Scientist: The target is glucose 1-dehydrogenase from Bacillota, possibly just one domain of it. The binder is an antibody Fv, numbered sequentially along each chain.

The target sequence is MANGNKVAIITGGGSGLGQSTAFRLAEEKVNIVVVDISEEGGKETVEMVKKLGVEAIFIKADVSKQEDVKNMSIKR

The starting design is VH: EVQLQQSGAELVRAGSSVKMSCKASGYDFTLYFYNWVKQRPGQGLEWIGYISLYYDYTKYNEKFKGKTTLTVDKSSSTAYMQLRSLTSEDSAVYFCARTPPYPDLNDEFYWGQGTTLTVSS VL: DISMTQGTSSLSARLGDRVTISCRASQDINNFLNWYQQKPDGTVSLLIYYASRLQSGVPSRFSGSGSGTDYSLTISTLEQEDIATYFCQQNLTRYMTFGGGTKLEIK

A model of the two together, with the target as the first chain:
């Protein structure tokens, strides 16, 4: 089962280092919030980390925009 | 020693199906992603899709979604690709390629030797 | 989807020449860029990963450089065995996207 209180927010989690980080934290049973502009990449990461027994959600956001960053913090 | 051994050349009739294999040895088969790549004669490389046993996930290039099925067999450490409704456009060399789950950690990328498919009318 | 462009499809050079092959990505790929060599017999092998890191066993005359969207493979002193087609490939994403290839010939 996942670590109940631990949640990691991974910006750029749909690809590259972000996706690798999401995988590694999910292996340690940390629940994952994947933030990425790529809906396809972000949902891909969520679907894969859930197979490791954690909870995960995807939030589409461009972290270069202040509005999207503020909305991400609220949804956490 | 890491090895990806692909099945032998195929000569098949148009309209039929073919299933080719990629047998892994020398490492834990389940930890990697298995990609398939098409190369027509004198042409570049075209990604078909990947499959992961560990993450129970398969992704296809949209161009190949109706054409291909990717599977894996843990007990034989083998990845498979089936191509259906073959036409002359499917004549190509097909590679399997292992990619690591953490490419930023510099795990090795390995390619099989390729399987030549010739589709006759 | 991320597209990769190699501006030169064919290149001829003399033995001993310095050869540079270019590759451009349609977006920043954060150095997640591999270079592959395909020998005339069809064998594909990795030369460079993460834009500039030399794969074990690859001769030191090969090097990679670049960042962002623009990347290069350089052969400092061209040898006969370097006759091959060279592909760049992004791996920022799980899916692979390849450049069109650059066929290198000795003149």
């Amino acid at each position: 089962m996942a670590n109940g209180n631990k949640v990691a927010i991974i910006t750029g989690g749909g690809s590259g280092l972000g996706q690798s980080t999401a995988f590694r934290l999910a292996e340690e049973k940390v629940n994952i919030v994947v933030v990425d502009i790529s809906e396809e990449g972000g949902k891909e990461t969520v679907e894969m980390v859930k197979k490791l027994g954690v909870e995960a959600i995807f939030i589409k956001a461009d972290v270069s925009k202040q509005e999207d960053v503020k909305n991400m913090s609220i949804k956490r | 020693e890491v090895q990806l051994q692909q099945s032998g050349a195929e000569l098949v009739r148009a309209g039929s199906s073919v299933k080719m294999s990629c047998k892994a040895s020398g490492y834990d088969f389940t930890l990697y992603f298995y990609n398939w790549v098409k190369q027509r004669p004198g042409q570049g490389l075209e990604w078909i899709g990947y499959i992961s046993l560990y993450y129970d996930y398969t992704k296809y290039n949209e161009k190949f979604k109706g054409k291909t099925t990717l599977t894996v067999d843990k007990s034989s450490s083998t990845a498979y690709m089936q191509l259906r409704s073959l036409t002359s456009e499917d004549s190509a060399v097909y590679f399997c390629a292992r990619t690591p789950p953490y490419p930023d950690l510099n795990d090795e990328f390995y390619w099989g030797q390729g399987t030549t498919l010739t589709v006759s009318s | 989807d991320i597209s990769m462009t190699q501006g030169t499809s064919s290149l001829s050079a003399r033995l001993g020449d310095r050869v540079t092959i270019s590759c451009r990505a349609s977006q920043d790929i954060n150095n997640f860029l591999n270079w592959y060599q395909q020998k005339p017999d069809g064998t594909v092998s990795l030369l460079i990963y993460y834009a500039s890191r030399l794969q074990s066993g690859v001769p030191s005359r090969f090097s990679g450089s670049g960042s962002g969207t623009d990347y290069s493979l350089t052969i400092s002193t061209l040898e006969q065995e370097d006759i091959a087609t060279y592909f760049c490939q992004q791996n920022l994403t799980r899916y692979m996207t390849f450049g069109g290839g650059t066929k290198l010939e000795i003149k």

What is the site like?

Colleague: It is mostly helical, with a loop at Ser15 and Gly16. The target's hydrophobic Leu17, Phe23, Met48 and Leu52 lie among polar and charged residues, including Ser20, Arg24, Glu27, Glu40, Glu44 and Lys51. All structures and outcomes here come from computer prediction, with nothing measured experimentally.

Scientist: Each step modifies the current lead, initially the starting design. What does heavy-chain Phe33Leu do in CDR-H1?

Colleague: The modelled interaction gets weaker. Phe33 rests against the target's Met48, which the smaller leucine apparently cannot reach. Hydrogen bonds to the target's Gln19 and Ser20 also disappear, although one forms to Arg24.

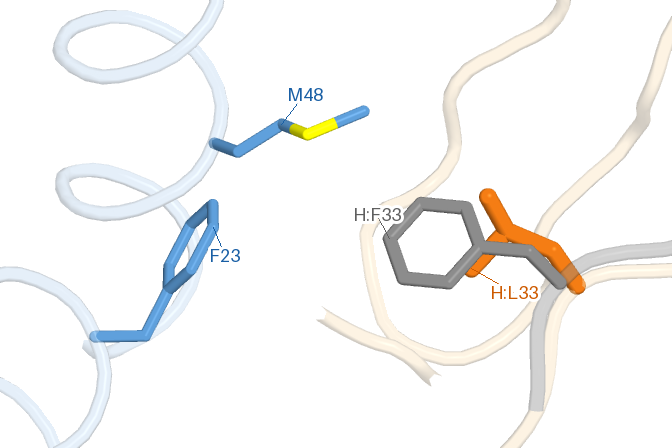
Heavy-chain Phe33Leu near Phe23 and Met48, with the old side chain gray, the new one orange and target residues blue. Each close-up shows one of several predicted models, with close polar atoms joined by dashes; a bond that most other predictions lack is treated as absent in the text.

Scientist: What about heavy-chain Asp56His, Tyr57Phe, Tyr102Leu and Pro103Arg together?

Colleague: Computed binding drops sharply, and no reliable pose emerges. In the lead, Asp56 forms a salt bridge with the target's Lys51, Tyr57 lies against Glu44, Glu47 and Met48, and Tyr102 hydrogen-bonds to Glu27. Losing the salt bridge and hydrogen bond may contribute, but the four effects are inseparable.

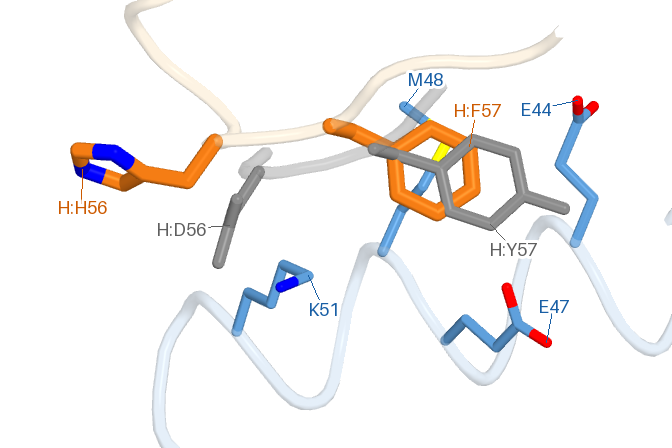
Heavy-chain Tyr57Phe and Asp56His with the target's Glu44, Glu47, Met48 and Lys51.

Scientist: And heavy-chain Tyr50Glu, in CDR-H2?

Colleague: That is a predicted loss. Tyr50 only grazes the target's Glu44 and Met48, while glutamate makes no lasting contact. A negative charge so near Glu44 is probably unwelcome.

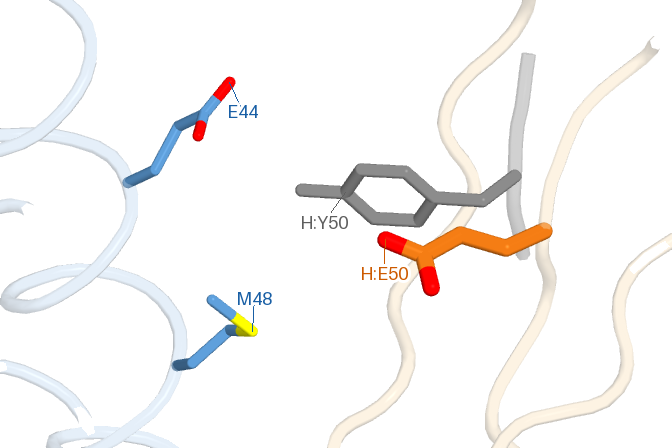
Heavy-chain Tyr50Glu beside the target's Glu44 and Met48.

Scientist: How does heavy-chain Tyr55Met fare in the same loop?

Colleague: Computed binding goes down. Methionine touches the same target residues as tyrosine: Phe23, Met48 and Leu52. Elsewhere, hydrogen bonds to the target's Glu27 and Glu44 appear while those to Gln19 and Ser20 vanish, so the contacts offer no clear explanation.

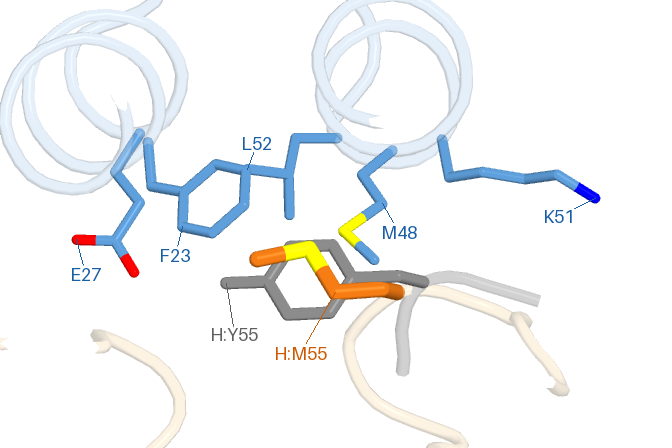
Heavy-chain Tyr55Met with the target's Phe23, Met48 and Leu52.

Scientist: Suppose heavy-chain Tyr50Arg, Tyr57Thr and Asp104Leu come with light-chain Leu92Ile?

Colleague: The predicted loss is large, leaving the pose uncertain. Heavy-chain Asp104 hydrogen-bonds to the target's Ser20, which a leucine side chain cannot do, and threonine offers less surface than Tyr57. Light-chain Leu92 normally meets the target's Ser15 and Gly16. Any of the changes could matter.

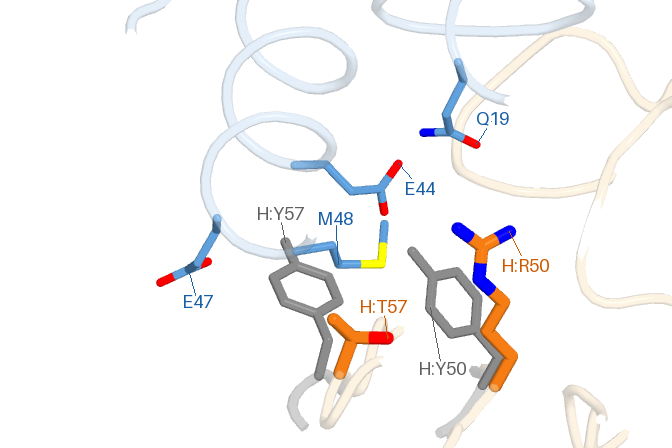
Heavy-chain Tyr57Thr and Tyr50Arg, overlaid on the earlier pose, near the target's Glu44, Glu47 and Met48.

Scientist: What happens with heavy-chain Tyr50Trp, Tyr55Asp, Tyr57His and Tyr102Asp?

Colleague: The modelled interaction gets much weaker, with no dependable placement. Tyr102, in CDR-H3, spreads across the target's Ser20, Phe23 and Arg24. Aspartate would cover less and bring a like charge toward Glu27, though that is only one possible cause.

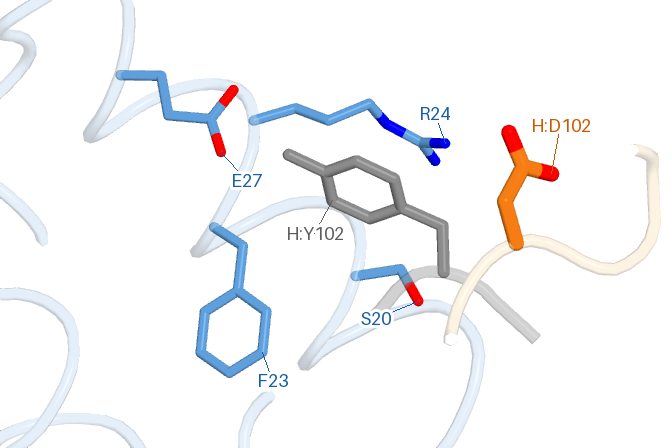
Heavy-chain Tyr102Asp, overlaid on the earlier pose, with the target's Ser20, Phe23, Arg24 and Glu27.

Scientist: And heavy-chain Tyr55Glu alone?

Colleague: Computed binding falls steeply, and the model cannot place the binder with confidence. Tyr55 sits on the target's Phe23, Met48 and Leu52. Burying a carboxylate against that oily patch, close to Glu27, is likely costly.

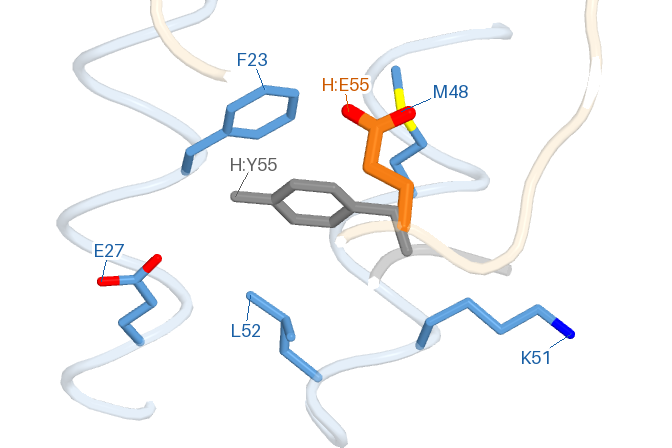
Heavy-chain Tyr55Glu, overlaid on the earlier pose, among the target's Phe23, Glu27, Met48 and Leu52.

Scientist: What of heavy-chain Tyr55Leu and Tyr57Arg with light-chain Phe32Ile?

Colleague: They bring a large predicted loss and no trustworthy pose. Three aromatic rings go at once, including light-chain Phe32, which covers the target's Gly16 and Leu17. The replacements may fit less well, but none is tested alone.

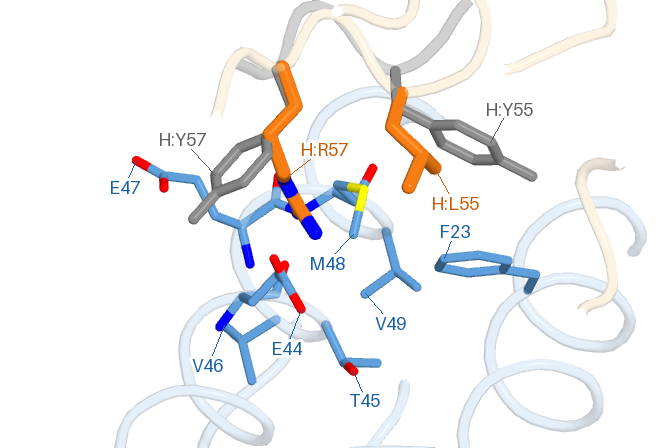
Heavy-chain Tyr55Leu and Tyr57Arg, overlaid on the earlier pose, near the target's Phe23, Glu44, Glu47 and Met48.

Scientist: How about heavy-chain Tyr54Trp and Asp104Phe, plus light-chain Phe32Thr and Arg94Lys?

Colleague: The modelled interaction is far weaker, its geometry unresolved. Heavy-chain Asp104 and light-chain Phe32 both touch the target's Leu17 in the lead, so that area is disturbed twice. Light-chain Arg94's hydrogen bond to the target's Gln19 and heavy-chain Tyr54's contact with Leu52 are also at stake.

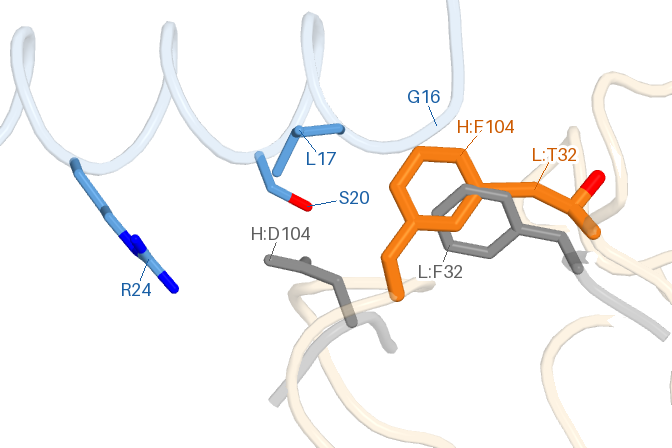
Heavy-chain Asp104Phe and light-chain Phe32Thr with the target's Gly16, Leu17, Ser20 and Arg24.

Scientist: What does heavy-chain Asp104Glu do in CDR-H3?

Colleague: Computed binding goes up, and this becomes the current lead, replacing the starting design. Like aspartate, glutamate touches the target's Leu17 and hydrogen-bonds to Ser20. The unchanged contacts leave the gain unexplained, though the extra methylene may let the carboxylate sit more comfortably.

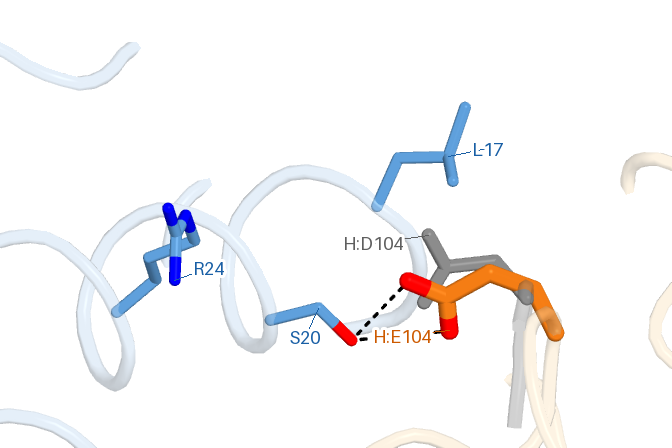
Heavy-chain Asp104Glu with the target's Leu17, Ser20 and Arg24.

Scientist: On that background, what about heavy-chain Tyr55Phe and Asn106Glu with light-chain Asn30Asp and Tyr95Lys?

Colleague: It is a predicted gain, so all four carry forward. Light-chain Lys95 forms a salt bridge with the target's Glu40, where tyrosine had no stable contact. Heavy-chain Phe55 retains the target's Phe23, Met48 and Leu52. Light-chain Asp30 just brushes the target's Leu17, and heavy-chain Glu106 has no steady partner. The new charge pair is a plausible contributor, but is not isolated.

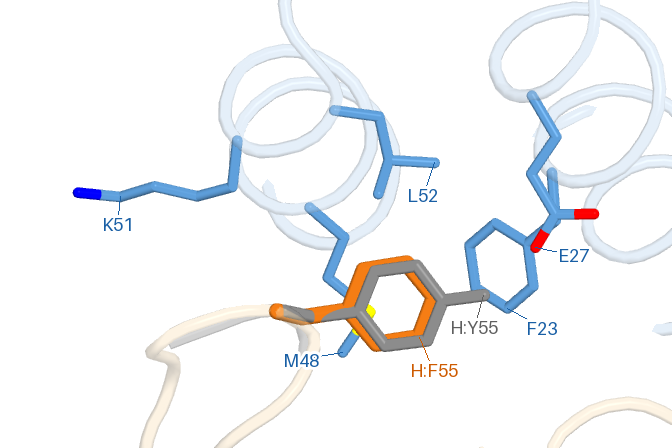
Heavy-chain Tyr55Phe against the target's Phe23, Met48 and Leu52.

Scientist: And heavy-chain Phe33Leu, Tyr50Leu and Tyr102Leu with light-chain Leu92Gln?

Colleague: Computed binding goes down a long way. Heavy-chain Leu102 keeps the packing but loses the hydrogen bond to the target's Glu27. Heavy-chain Leu33 hardly reaches the target's Met48, and Leu50 gives up the contacts Tyr50 now makes with Glu44 and Met48. Light-chain Gln92 loses the target's Ser15 but keeps the hydrogen bond to Gly16, which runs between backbones.

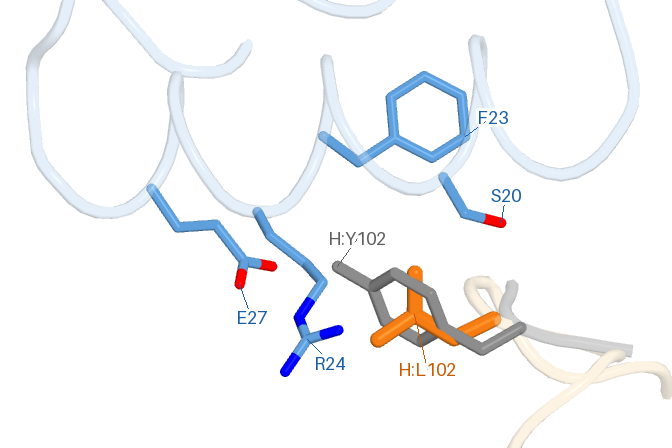
Heavy-chain Tyr102Leu with the target's Ser20, Phe23, Arg24 and Glu27.

Scientist: What comes of heavy-chain Tyr50His, Tyr54Ala and Leu105Ile with light-chain Lys95Arg?

Colleague: The modelled interaction weakens. Heavy-chain Tyr54 touches the target's Leu52 and, in this lead, hydrogen-bonds to Glu27; alanine does neither. Heavy-chain His50 loses its hold, while Ile105, like leucine, only skims the target's Arg24. Light-chain Arg95 misses the target's Glu40 despite its positive charge, suggesting that geometry matters too.

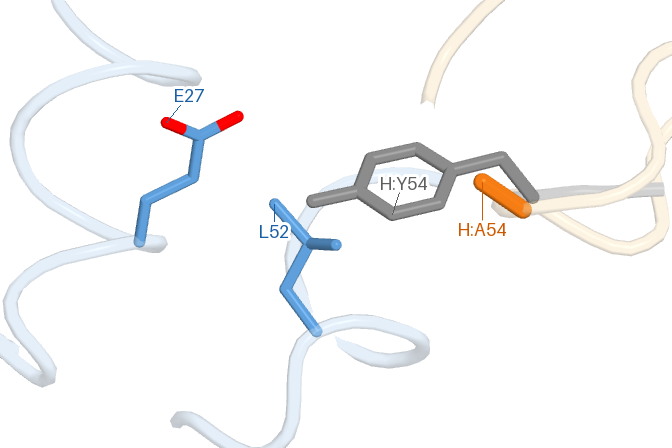
Heavy-chain Tyr54Ala near the target's Glu27 and Leu52.

Scientist: What if the heavy chain takes Phe55Trp, Lys59Tyr, Glu104Leu and Leu105Trp?

Colleague: A large predicted loss follows, without a credible pose. Tyrosine cannot replace Lys59's salt bridges to the target's Glu40 and Glu44, nor can leucine replace Glu104's hydrogen bond to Ser20. The two tryptophans may also crowd the interface.

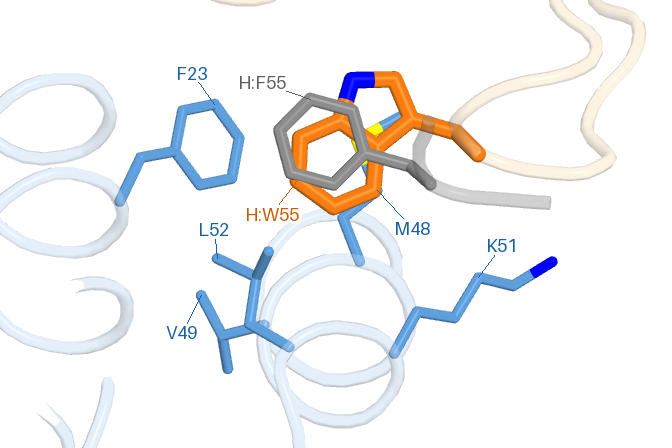
Heavy-chain Phe55Trp with the target's Phe23, Met48, Lys51 and Leu52.

Scientist: And heavy-chain Phe33Val, Phe55Pro, Tyr57Phe and Glu104Arg?

Colleague: The modelled interaction becomes much weaker. Pro55 and Phe57 keep their predecessors' contacts, but Val33 loses the target's Met48, and Arg104 loses Leu17 and Ser20. Reversing the charge near the target's Arg24 may contribute, and proline could strain CDR-H2.

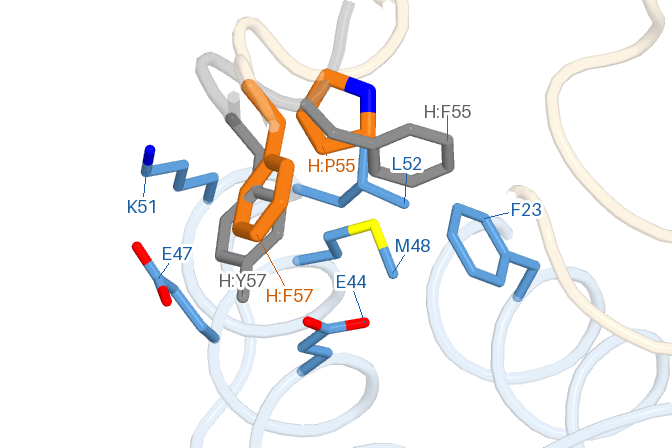
Heavy-chain Phe55Pro and Tyr57Phe with the target's Phe23, Glu44, Glu47, Met48 and Leu52.

Scientist: How do heavy-chain Tyr54Phe, Phe55Ser and Phe109Asp fare?

Colleague: Computed binding rises, making this the current lead. Phe54 gives up the hydrogen bond to the target's Glu27 but lies against Phe23, Glu27 and Leu52, while Ser55 touches only Met48. The smaller serine may make room for the neighbouring ring to cover the hydrophobic patch. Heavy-chain Tyr102 gains a hydrogen bond to the target's Arg24 backbone, Tyr50 loses its contacts, and Asp109 makes no stable ones. No single substitution can take the credit.

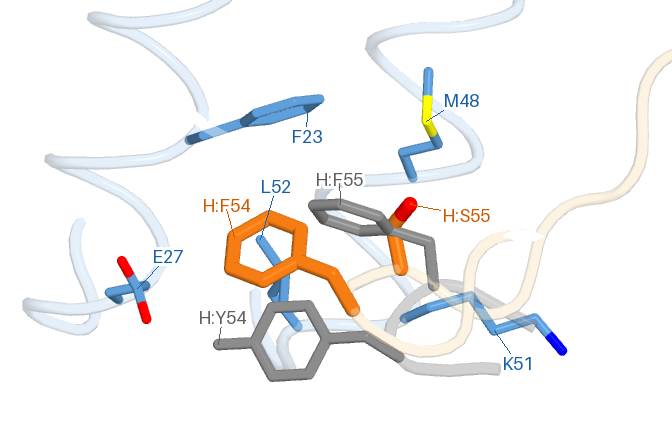
Heavy-chain Tyr54Phe and Phe55Ser with the target's Phe23, Glu27, Met48 and Leu52.

Scientist: Which design is best overall?

Colleague: That one, with a confidently modelled interface and a large predicted gain over the start. It carries heavy-chain Tyr54Phe, Tyr55Ser, Asp104Glu, Asn106Glu and Phe109Asp, plus light-chain Asn30Asp and Tyr95Lys.

Its sequence is VH: EVQLQQSGAELVRAGSSVKMSCKASGYDFTLYFYNWVKQRPGQGLEWIGYISLFSDYTKYNEKFKGKTTLTVDKSSSTAYMQLRSLTSEDSAVYFCARTPPYPELEDEDYWGQGTTLTVSS VL: DISMTQGTSSLSARLGDRVTISCRASQDIDNFLNWYQQKPDGTVSLLIYYASRLQSGVPSRFSGSGSGTDYSLTISTLEQEDIATYFCQQNLTRKMTFGGGTKLEIK

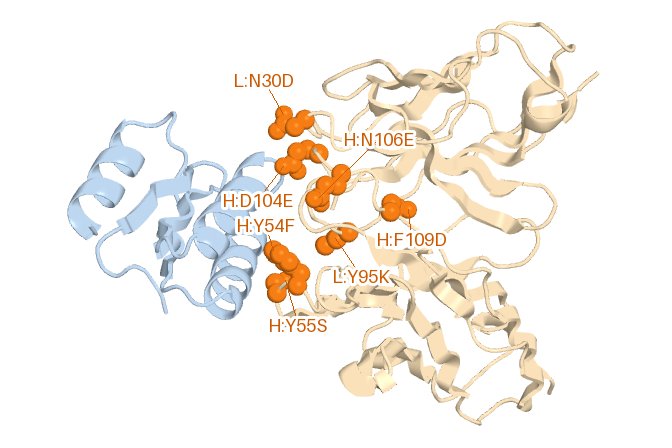
The final complex, with the target pale blue, the binder pale orange and side chains that differ from the start as orange spheres.

Scientist: So what does this target want from a binder?

Colleague: The predictions favor aromatic cover for its hydrophobic patches: heavy-chain Phe33 and Tyr57 on Met48, heavy-chain Phe54 on Phe23 and Leu52, and light-chain Phe32 on Leu17. Heavy-chain Tyr102 adds both packing and a hydrogen bond to the target's Glu27. Heavy-chain position 55 can be small, at least alongside Phe54.

Around those rings, they favor matched polar partners. On the heavy chain, Glu104 meets the target's Ser20, Asp56 meets Lys51, and Lys59 meets Glu40 and Glu44. On the light chain, Lys95 pairs with the target's Glu40, Arg94 with Gln19, and Leu92's backbone with Gly16.

They disfavor glutamate at heavy-chain positions 50 and 55, methionine in place of Tyr55, and shrinking Phe33. Replacing several contacting rings or polar partners at once also tends to lower computed binding, though those combinations leave each position's share uncertain.